# Building a Helical Binder for the Archaeal Protein Gar1

Gar1 is a small protein of the H/ACA RNA-protein complex, here from the archaeon Methanothermococcus. The site chosen on it poses a mixed chemical problem. Greasy and aromatic side chains lie close to charged ones of both signs, and a flexible-looking loop borders them. A binder has to cover the greasy parts, answer the charges and still fit the surface.

Everything below is computed, not measured: the structures are models, and each verdict on binding is a prediction resting on a model's score for the interface.

Target sequence: MKKVKLLHNLPNGRIIGRTNYQPKINTPIFLDSFGKKRLGKIYDIFGPLDRPYLNIIPASSALRDKALEKGEAFILQKGKKTKGKRKGSPRRK

Starting binder: SLKERLVQRAKERLYGIFRDFVRAVRRAAREEGSPEAIREAERLIEEGDRALERAVESVVALLRQ

Co-folded model of the target and the binder:
């Protein structure tokens, strides 16, 4: 599991996070490093390629508040799959 | 409080403006189609990120007064 630093909540219920790697849109994100407690998913990614911001949709306000209290969250990120033509990132969003 | 609401709205707008800036600059670089344009776009994005960090910090700091 790879770590995501959580920076801010926004009035629309979203969380702004940051990573030092490029995750994929729609990846599930978790409160714990074991992937047992789902927080929500990555909605959007923007900013520098090596240090992007994430817009995260939490599944509930309670989970959002817990995540912000912890200051971090976790995703299962596999950056090394080079199967070629399988399904690259979904392009239409 | 009013101050807290305004600060939260300002944060949302700052991140939104930066996201739109990134998309516009990258689109312009792709339309130029040169490796130099792409490198310059990424440089501008890195500079914009530093400015965004300072702006967000300044706005959030108002809550500590």
């Amino acid at each position: 599991m790879k770590k995501v630093k959580l920076l801010h909540n926004l009035p629309n219920g979203r969380i702004i996070g940051r990573t030092n790697y490029q995750p994929k849109i729609n990846t599930p994100i978790f409160l714990d490093s074991f992937g047992k407690k789902r927080l929500g998913k990555i909605y959007d990614i923007f900013g520098p390629l090596d240090r992007p911001y994430l817009n995260i949709i939490p599944a509930s306000s309670a989970l959002r508040d817990k995540a912000l209290e912890k200051g971090e969250a976790f995703i299962l990120q596999k950056g090394k799959k080079t199967k070629g033509k399988r399904k690259g990132s979904p392009r239409r969003k | 409080s009013l101050k807290e609401r305004l600060v939260q709205r300002a944060k949302e707008r700052l991140y939104g403006i930066f996201r739109d800036f990134v998309r516009a600059v990258r689109r312009a670089a792709r339309e130029e189609g040169s490796p130099e344009a792409i490198r310059e776009a990424e440089r501008l994005i890195e500079e914009g990120d530093r400015a965004l960090e300072r702006a967000v910090e300044s706005v959030v700091a108002l809550l500590r007064q």

On the target, strands supply Leu7 to Pro11, Ile16, Arg18, Asp44, Phe46 and Tyr53, while a loop supplies Gly47 to Arg51. The binder is a 65-residue minibinder that meets them with two helices. In the starting model, Tyr15 and Phe18 on helix 1 cover the aromatic patch, Arg19 and Arg23 pair with the target's Asp44, and Asp49 on helix 2 pairs with the target's Arg18 and Arg51.

Each step below changes the best design so far, which is replaced only when a variant scores above it.

## 1. V22T

The first replacement, V22T on helix 1, scored about level with the starting design, which stayed in place. Val22 had rested against the target's Gly47. Thr22 made only slight contact with Gly47 and Phe46. The two side chains are similar in size, which may be why exchanging a greasy group for a hydroxyl made so little difference at this spot.

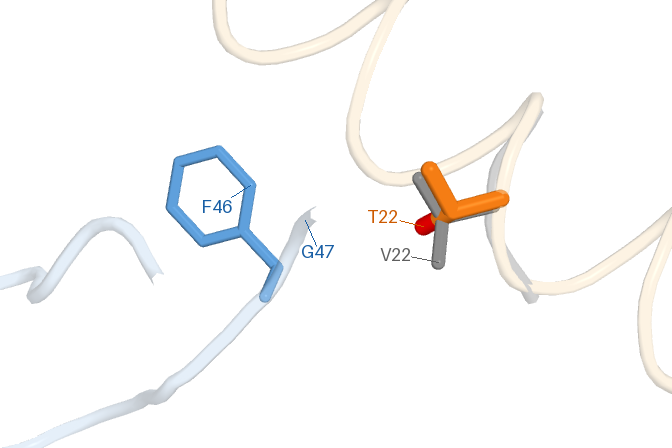
V22T beside the target's Phe46 and Gly47, with the old side chain in gray, the new one in orange and the target's residues in blue. Throughout, dashed lines are the polar contacts of just the one model drawn; only those that persist from model to model count as bonds in the text.

## 2. Q8M + K11L + R19K

This trio on helix 1 outperformed the starting design in silico and became the best design so far. Met8 reached the target's Asn9 and Leu10 as well as Pro11, the only one of these that Gln8 had touched. Leu11 kept the contact with the target's His8 but gave up Lys11's hydrogen bond to the backbone of Asn9. Lys19 preserved the salt bridge to Asp44 and the contact with Phe46.

There were losses too: binder Glu12 no longer hydrogen-bonded to the target's Asn12, nor did Arg23 pair with Asp44. More greasy surface near Leu10 and Pro11 may have outweighed them, but the three replacements were not separated, so none can take the credit.

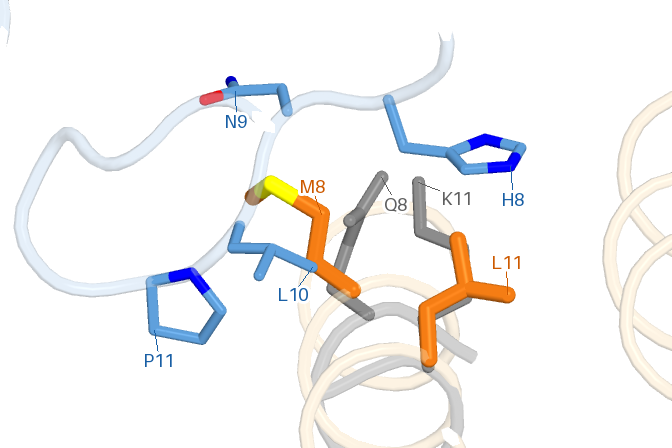
Q8M and K11L beside the target's His8, Asn9, Leu10 and Pro11.

## 3. Y15F

Y15F, in the middle of helix 1, came out about even with the best design so far and was not carried forward. Tyr15 touched the target's His8, Ile16, Phe46 and Tyr53 and also hydrogen-bonded to His8. Phe15 kept all four neighbors and lost only the hydrogen bond. The aromatic ring therefore seems to matter more here than the hydroxyl, at least to the model.

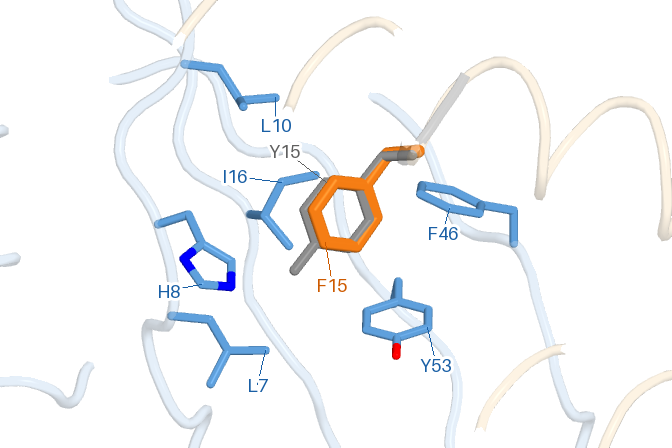
Y15F among the target's Leu7, His8, Leu10, Ile16, Phe46 and Tyr53.

## 4. F18W + E42R + L52K

With one replacement on helix 1 and two on helix 2, this variant was far less likely to bind, by the model, and was dropped. Phe18 had covered the target's Phe46, Gly47, Pro48 and Tyr53; Glu42 had touched Leu49, and Leu52 had touched Tyr53. The model could not place the variant reliably, so its new contacts cannot be read. Trp18 is bulkier than Phe18, and Lys52 puts a charge where a greasy side chain had met Tyr53. Either could have hurt, but the combination doesn't say which did.

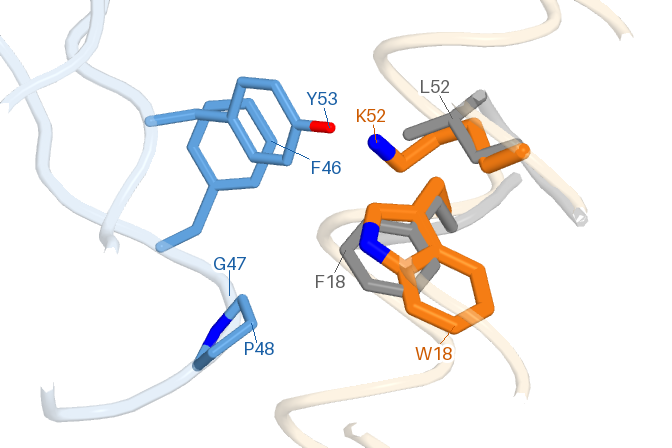
F18W and L52K, laid onto the earlier design's pose, near the target's Phe46, Gly47, Pro48 and Tyr53.

## 5. Y15L + K19N + V56I

This set scored far below the best design so far, which was kept. Leu15 still touched the target's Ile16, Phe46 and Tyr53 but lost both the contact and the hydrogen bond with His8. Asn19 stayed against Phe46 but, having no charge, could not keep the salt bridge to Asp44. On helix 2, Ile56 moved from His8 to Tyr53, while the binder's Val60 and Leu63 picked up contact with His8. Those gains did not rescue the prediction. Losing an aromatic ring and a positive charge together is a plausible cause, though their shares are unknown.

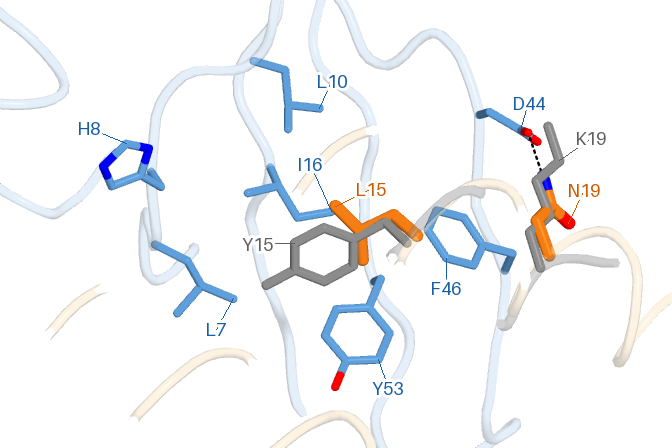
Y15L and K19N among the target's Leu7, His8, Leu10, Ile16, Asp44, Phe46 and Tyr53.

## 6. D49E

D49E, a single replacement on helix 2, fell far below the best design so far and was not kept. Yet the listed contacts were unchanged: like Asp49, Glu49 formed a salt bridge with the target's Arg18, hydrogen-bonded to Tyr53 and lay against Pro48 and Tyr53. The charge was the same as well. What differs is length, so the longer side chain may fit this spot less comfortably, but the contacts themselves do not account for so large a drop.

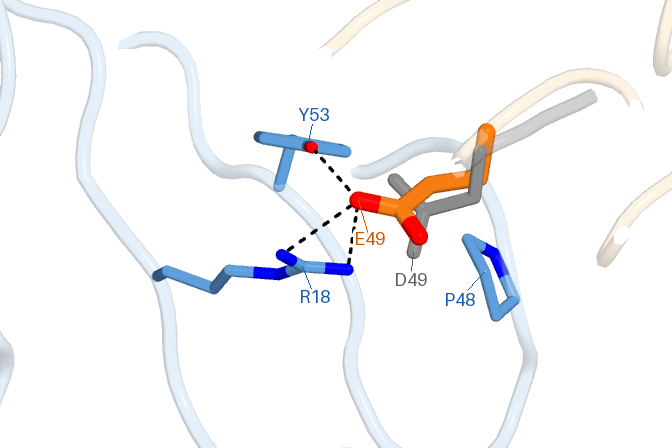
D49E beside the target's Arg18, Pro48 and Tyr53.

## 7. M8Q + E12D + E53Q

Two replacements on helix 1 and one on helix 2 left the score about where it was, and the best design so far stood. Gln8 lost Met8's contact with the target's Leu10 but held on to Asn9 and Pro11. Asp12 still touched Pro11. Gln53 exchanged Glu53's salt bridge with Arg18 for a hydrogen bond to Tyr53. The model appears to tolerate these changes as a group, although small opposing effects could be hidden inside it.

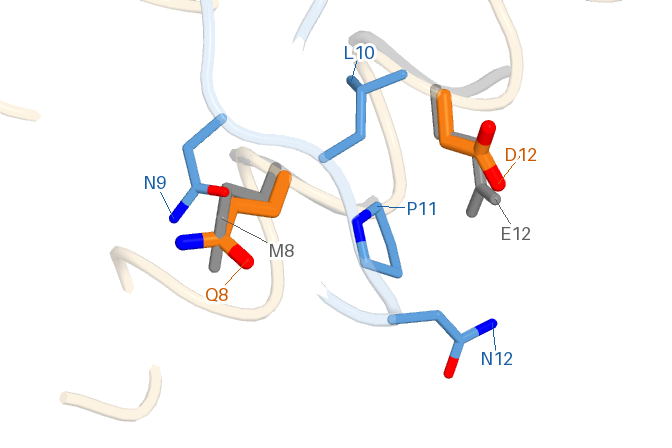
M8Q and E12D beside the target's Asn9, Leu10, Pro11 and Asn12.

## 8. E12M

E12M, on helix 1, scored far below the best design so far and went no further. On paper it gained contact: Glu12 had touched only the target's Pro11, whereas Met12 reached Leu10 and Asn12 too. The contacts give no explanation for the fall. They do show that more greasy contact is not automatically better, even beside a proline and a leucine.

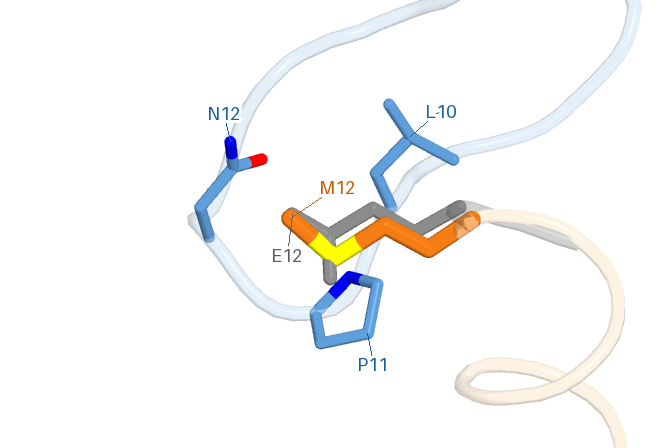
E12M beside the target's Leu10, Pro11 and Asn12.

## 9. Y15N

Y15N, at the center of helix 1, was far less likely to bind, by the model, so Tyr15 stayed. That tyrosine had touched the target's His8, Ile16, Phe46 and Tyr53. With Asn15 the model settled on no dependable placement, leaving no new contacts to compare. Asparagine is small and polar and has no aromatic ring, so it probably cannot cover this greasy patch.

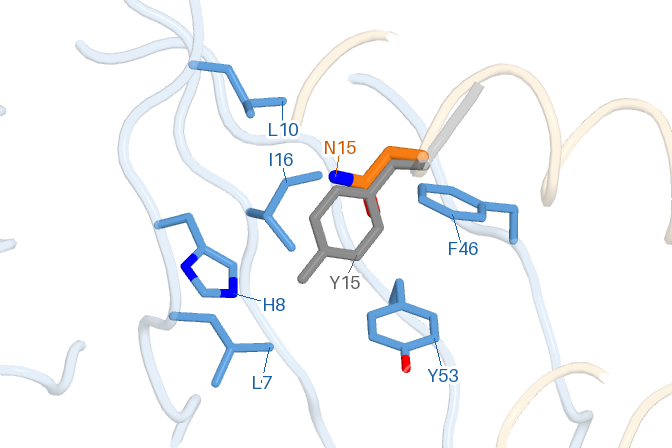
Y15N, laid onto the earlier design's pose, among the target's Leu7, His8, Leu10, Ile16, Phe46 and Tyr53.

## 10. M8L + L11I + D49R

This combination, two replacements on helix 1 and one on helix 2, underperformed the best design so far by a wide margin and was set aside. Its placement was too uncertain for new contacts to be read. The first two replacements exchange one greasy side chain for another. D49R is more drastic: it reverses the charge that had paired with the target's Arg18, so repulsion is a likely contributor. The test does not isolate it.

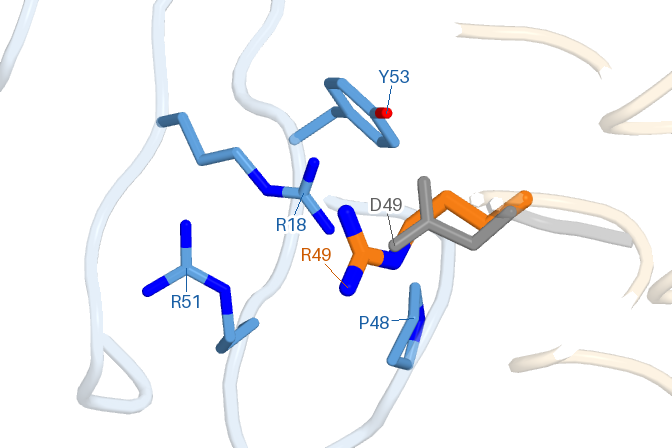
D49R, laid onto the earlier design's pose, near the target's Arg18, Pro48, Arg51 and Tyr53.

## 11. Y15W + D49E + L52Q

This trio also landed far below the best design so far, which remained in place. Tyr15, Asp49 and Leu52 all touch the target's Tyr53 in that design, so one neighborhood was altered from three directions, and the model found no trustworthy pose. D49E had already scored far lower by itself, which may be enough to explain the result. What Trp15 or Gln52 would do alone remains open.

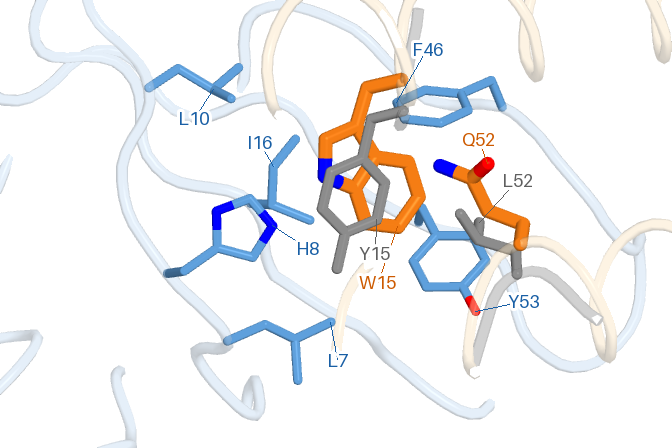
Y15W and L52Q among the target's Leu7, His8, Leu10, Ile16, Phe46 and Tyr53.

## 12. M8I + E42F + D49G

Here the score dropped far below the best design so far, and none of the three replacements was kept. Ile8 held the target's Leu10 and Pro11 but lost Asn9. Phe42 found no lasting contact in place of Glu42's with Leu49. Gly49, which has no side chain to offer, lost the salt bridge to Arg18 and the hydrogen bond to Tyr53.

The whole binder shifted: Phe18 came away from Pro48 and Tyr53, and Arg26 lost its hydrogen bond to the backbone of Gly47. Removing Asp49's charge may have loosened the fit, but the other two changes could have contributed.

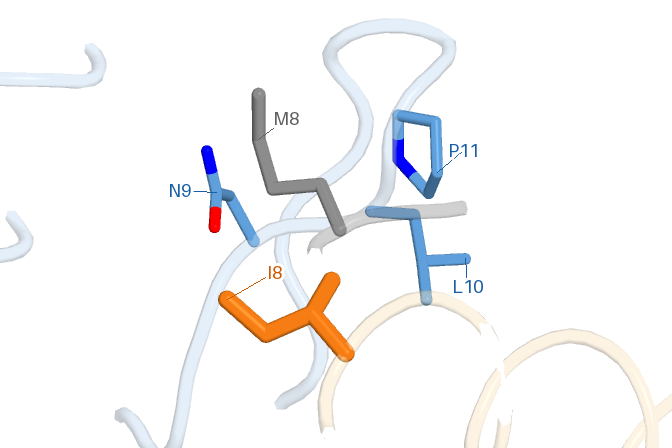
M8I beside the target's Asn9, Leu10 and Pro11.

## 13. R26M + E42D + V56L

Spread over both helices, these replacements scored far below the best design so far and were discarded. Arg26 had hydrogen-bonded to the backbone of the target's Gly47 and touched Leu49; Met26 made no stable contact at all. The shorter Asp42 only grazed Leu49, and Leu56 made faint contact with His8 and Tyr53. Grip on the loop weakened from both helices, which may explain the drop, though not which change mattered most.

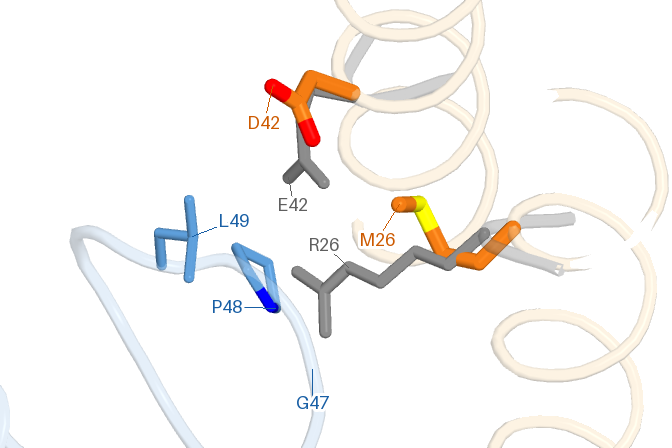
R26M and E42D beside the target's Gly47, Pro48 and Leu49.

## 14. R26Y

R26Y, near the end of helix 1, was tested alone and proved far less likely to bind, by the model; Arg26 was retained. Tyr26 lost the hydrogen bond to the backbone of the target's Gly47 and kept only a trace of contact with Leu49. Binder Glu42, unchanged itself, lost its contact with Leu49 as well. Arginine's long, polar, charged side chain seems hard to replace here.

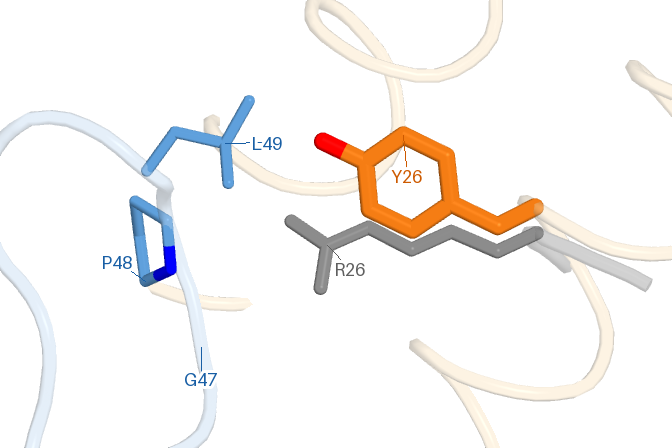
R26Y beside the target's Gly47, Pro48 and Leu49.

## 15. E42Q + D49Q + E53A

These three helix 2 replacements removed three negative charges, and the variant scored far below the best design so far, which was kept. Asp49 and Glu53 had both paired with the target's Arg18, while Glu42 had touched Leu49. The model gave no reliable placement. Leaving Arg18 without a charged partner is a reasonable suspect, but the edits cannot be told apart.

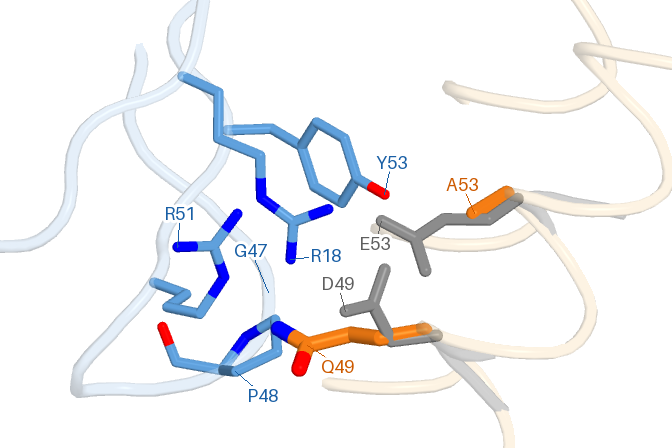
D49Q and E53A, laid onto the earlier design's pose, near the target's Arg18, Gly47, Pro48, Arg51 and Tyr53.

## 16. M8Q + D49N + V60I

This set scored below the best design so far, a plain loss but not a collapse, and it was not adopted. Gln8 lost the target's Leu10. Asn49 kept Pro48 and Tyr53 in reach and hydrogen-bonded to Arg18 and Tyr53, but being neutral it could not form the salt bridge. Ile60, on helix 2, made firmer contact with His8 than Val60 had. The missing charge at position 49 may account for the loss, though the edits were not tested apart.

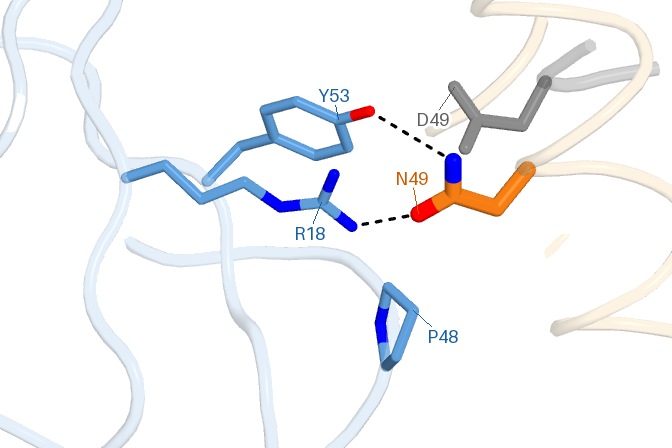
D49N beside the target's Arg18, Pro48 and Tyr53.

## 17. E53R

E53R, on helix 2, scored about the same as the best design so far, so nothing changed. That is surprising on charge alone: Glu53 had formed a salt bridge with the target's Arg18, and Arg53 placed a second positive charge near it. The contacts do not explain the tolerance. One possibility is that Asp49, which also pairs with Arg18, matters more.

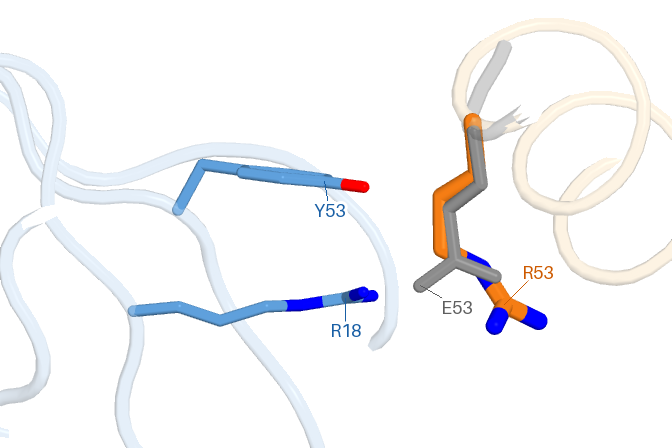
E53R beside the target's Arg18 and Tyr53.

## 18. F18I + K19D + E53T

With two replacements on helix 1 and one on helix 2, this variant fell far below the best design so far and was rejected. Ile18 kept the target's Phe46 but lost Gly47, Pro48 and Tyr53. Asp19 still touched Phe46, yet set a negative charge near Asp44 where Lys19 had made a salt bridge. Thr53 had only faint contact with Arg18 and Tyr53. Lost aromatic cover and the new charge clash both look harmful, but their effects cannot be divided.

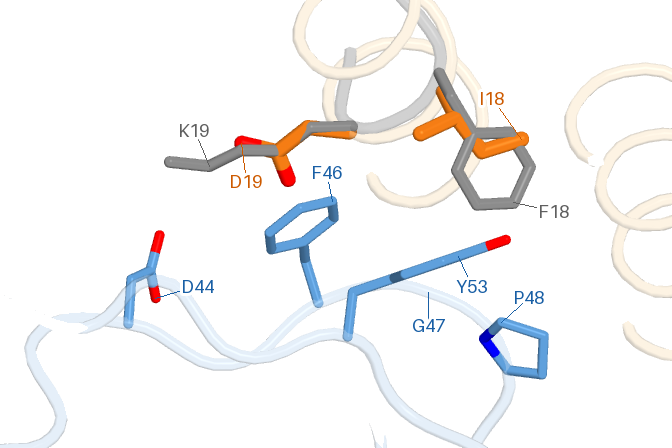
F18I and K19D among the target's Asp44, Phe46, Gly47, Pro48 and Tyr53.

## 19. L6Q

L6Q, near the start of helix 1, outperformed the best design so far in silico and took its place. Neither Leu6 nor Gln6 made stable contact with the target, so the interface offers no explanation. Gln6 is polar where Leu6 was greasy, which may suit a position that is not buried against the target, but that is only a guess.

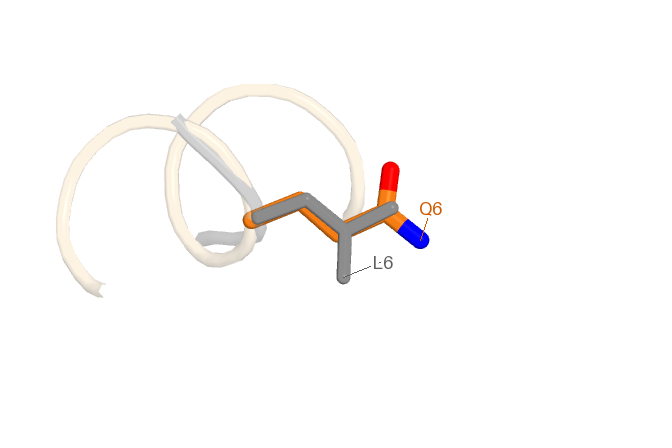
L6Q, at a position with no target residue close enough to be drawn.

## The final design

The best design overall carries L6Q + Q8M + K11L + R19K, and it is predicted to be a far better binder than the starting one.

Final binder: SLKERQVMRALERLYGIFKDFVRAVRRAAREEGSPEAIREAERLIEEGDRALERAVESVVALLRQ

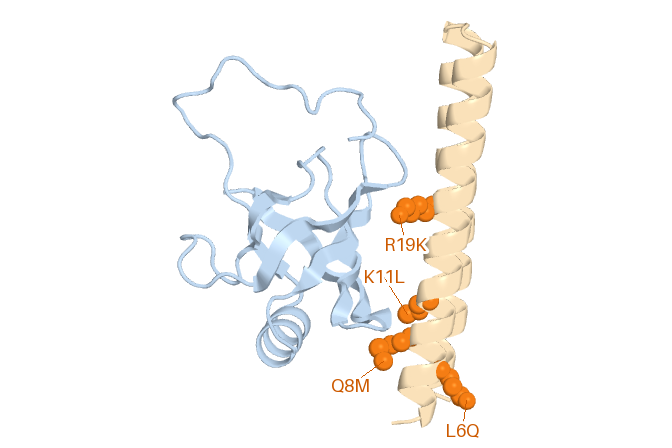
The whole final complex, with the target in pale blue, the binder in pale orange and the side chains that differ from the start as orange spheres.

## What this target wants from a binder

The predictions favor an aromatic side chain at position 15, against the target's His8, Ile16, Phe46 and Tyr53. Tyrosine and phenylalanine scored alike, while asparagine fell far behind. Leucine and tryptophan also failed, but only in company. Phe18 extends this cover to Gly47 and Pro48; its replacements failed too, though never alone.

Position 49 favors aspartate, facing Arg18 and Tyr53. Even glutamate did far worse alone, and every set that changed this residue lost ground. Position 26 favors arginine, which holds the loop at Gly47 and Leu49. At position 19, a positive charge facing Asp44 looks sensible, with arginine and lysine both found in working designs, but the neutral and negative versions were tested only in groups.

Other positions are more forgiving. Threonine was tolerated at 22, and arginine at 53 despite Arg18 nearby. Methionine at 8 belongs to the best design, yet a set containing glutamine there scored about as well, so its own value is unsettled. The benefit of Leu11 is equally unseparated.

What to avoid, by these predictions, is adding greasy bulk at position 12, lengthening or neutralizing Asp49, or giving up Arg26. Positions 42, 52 and 56 were changed only in groups that failed, so their original residues are the cautious choice rather than a proven need. The gain from L6Q is a reminder that a residue outside the interface can also shift the prediction.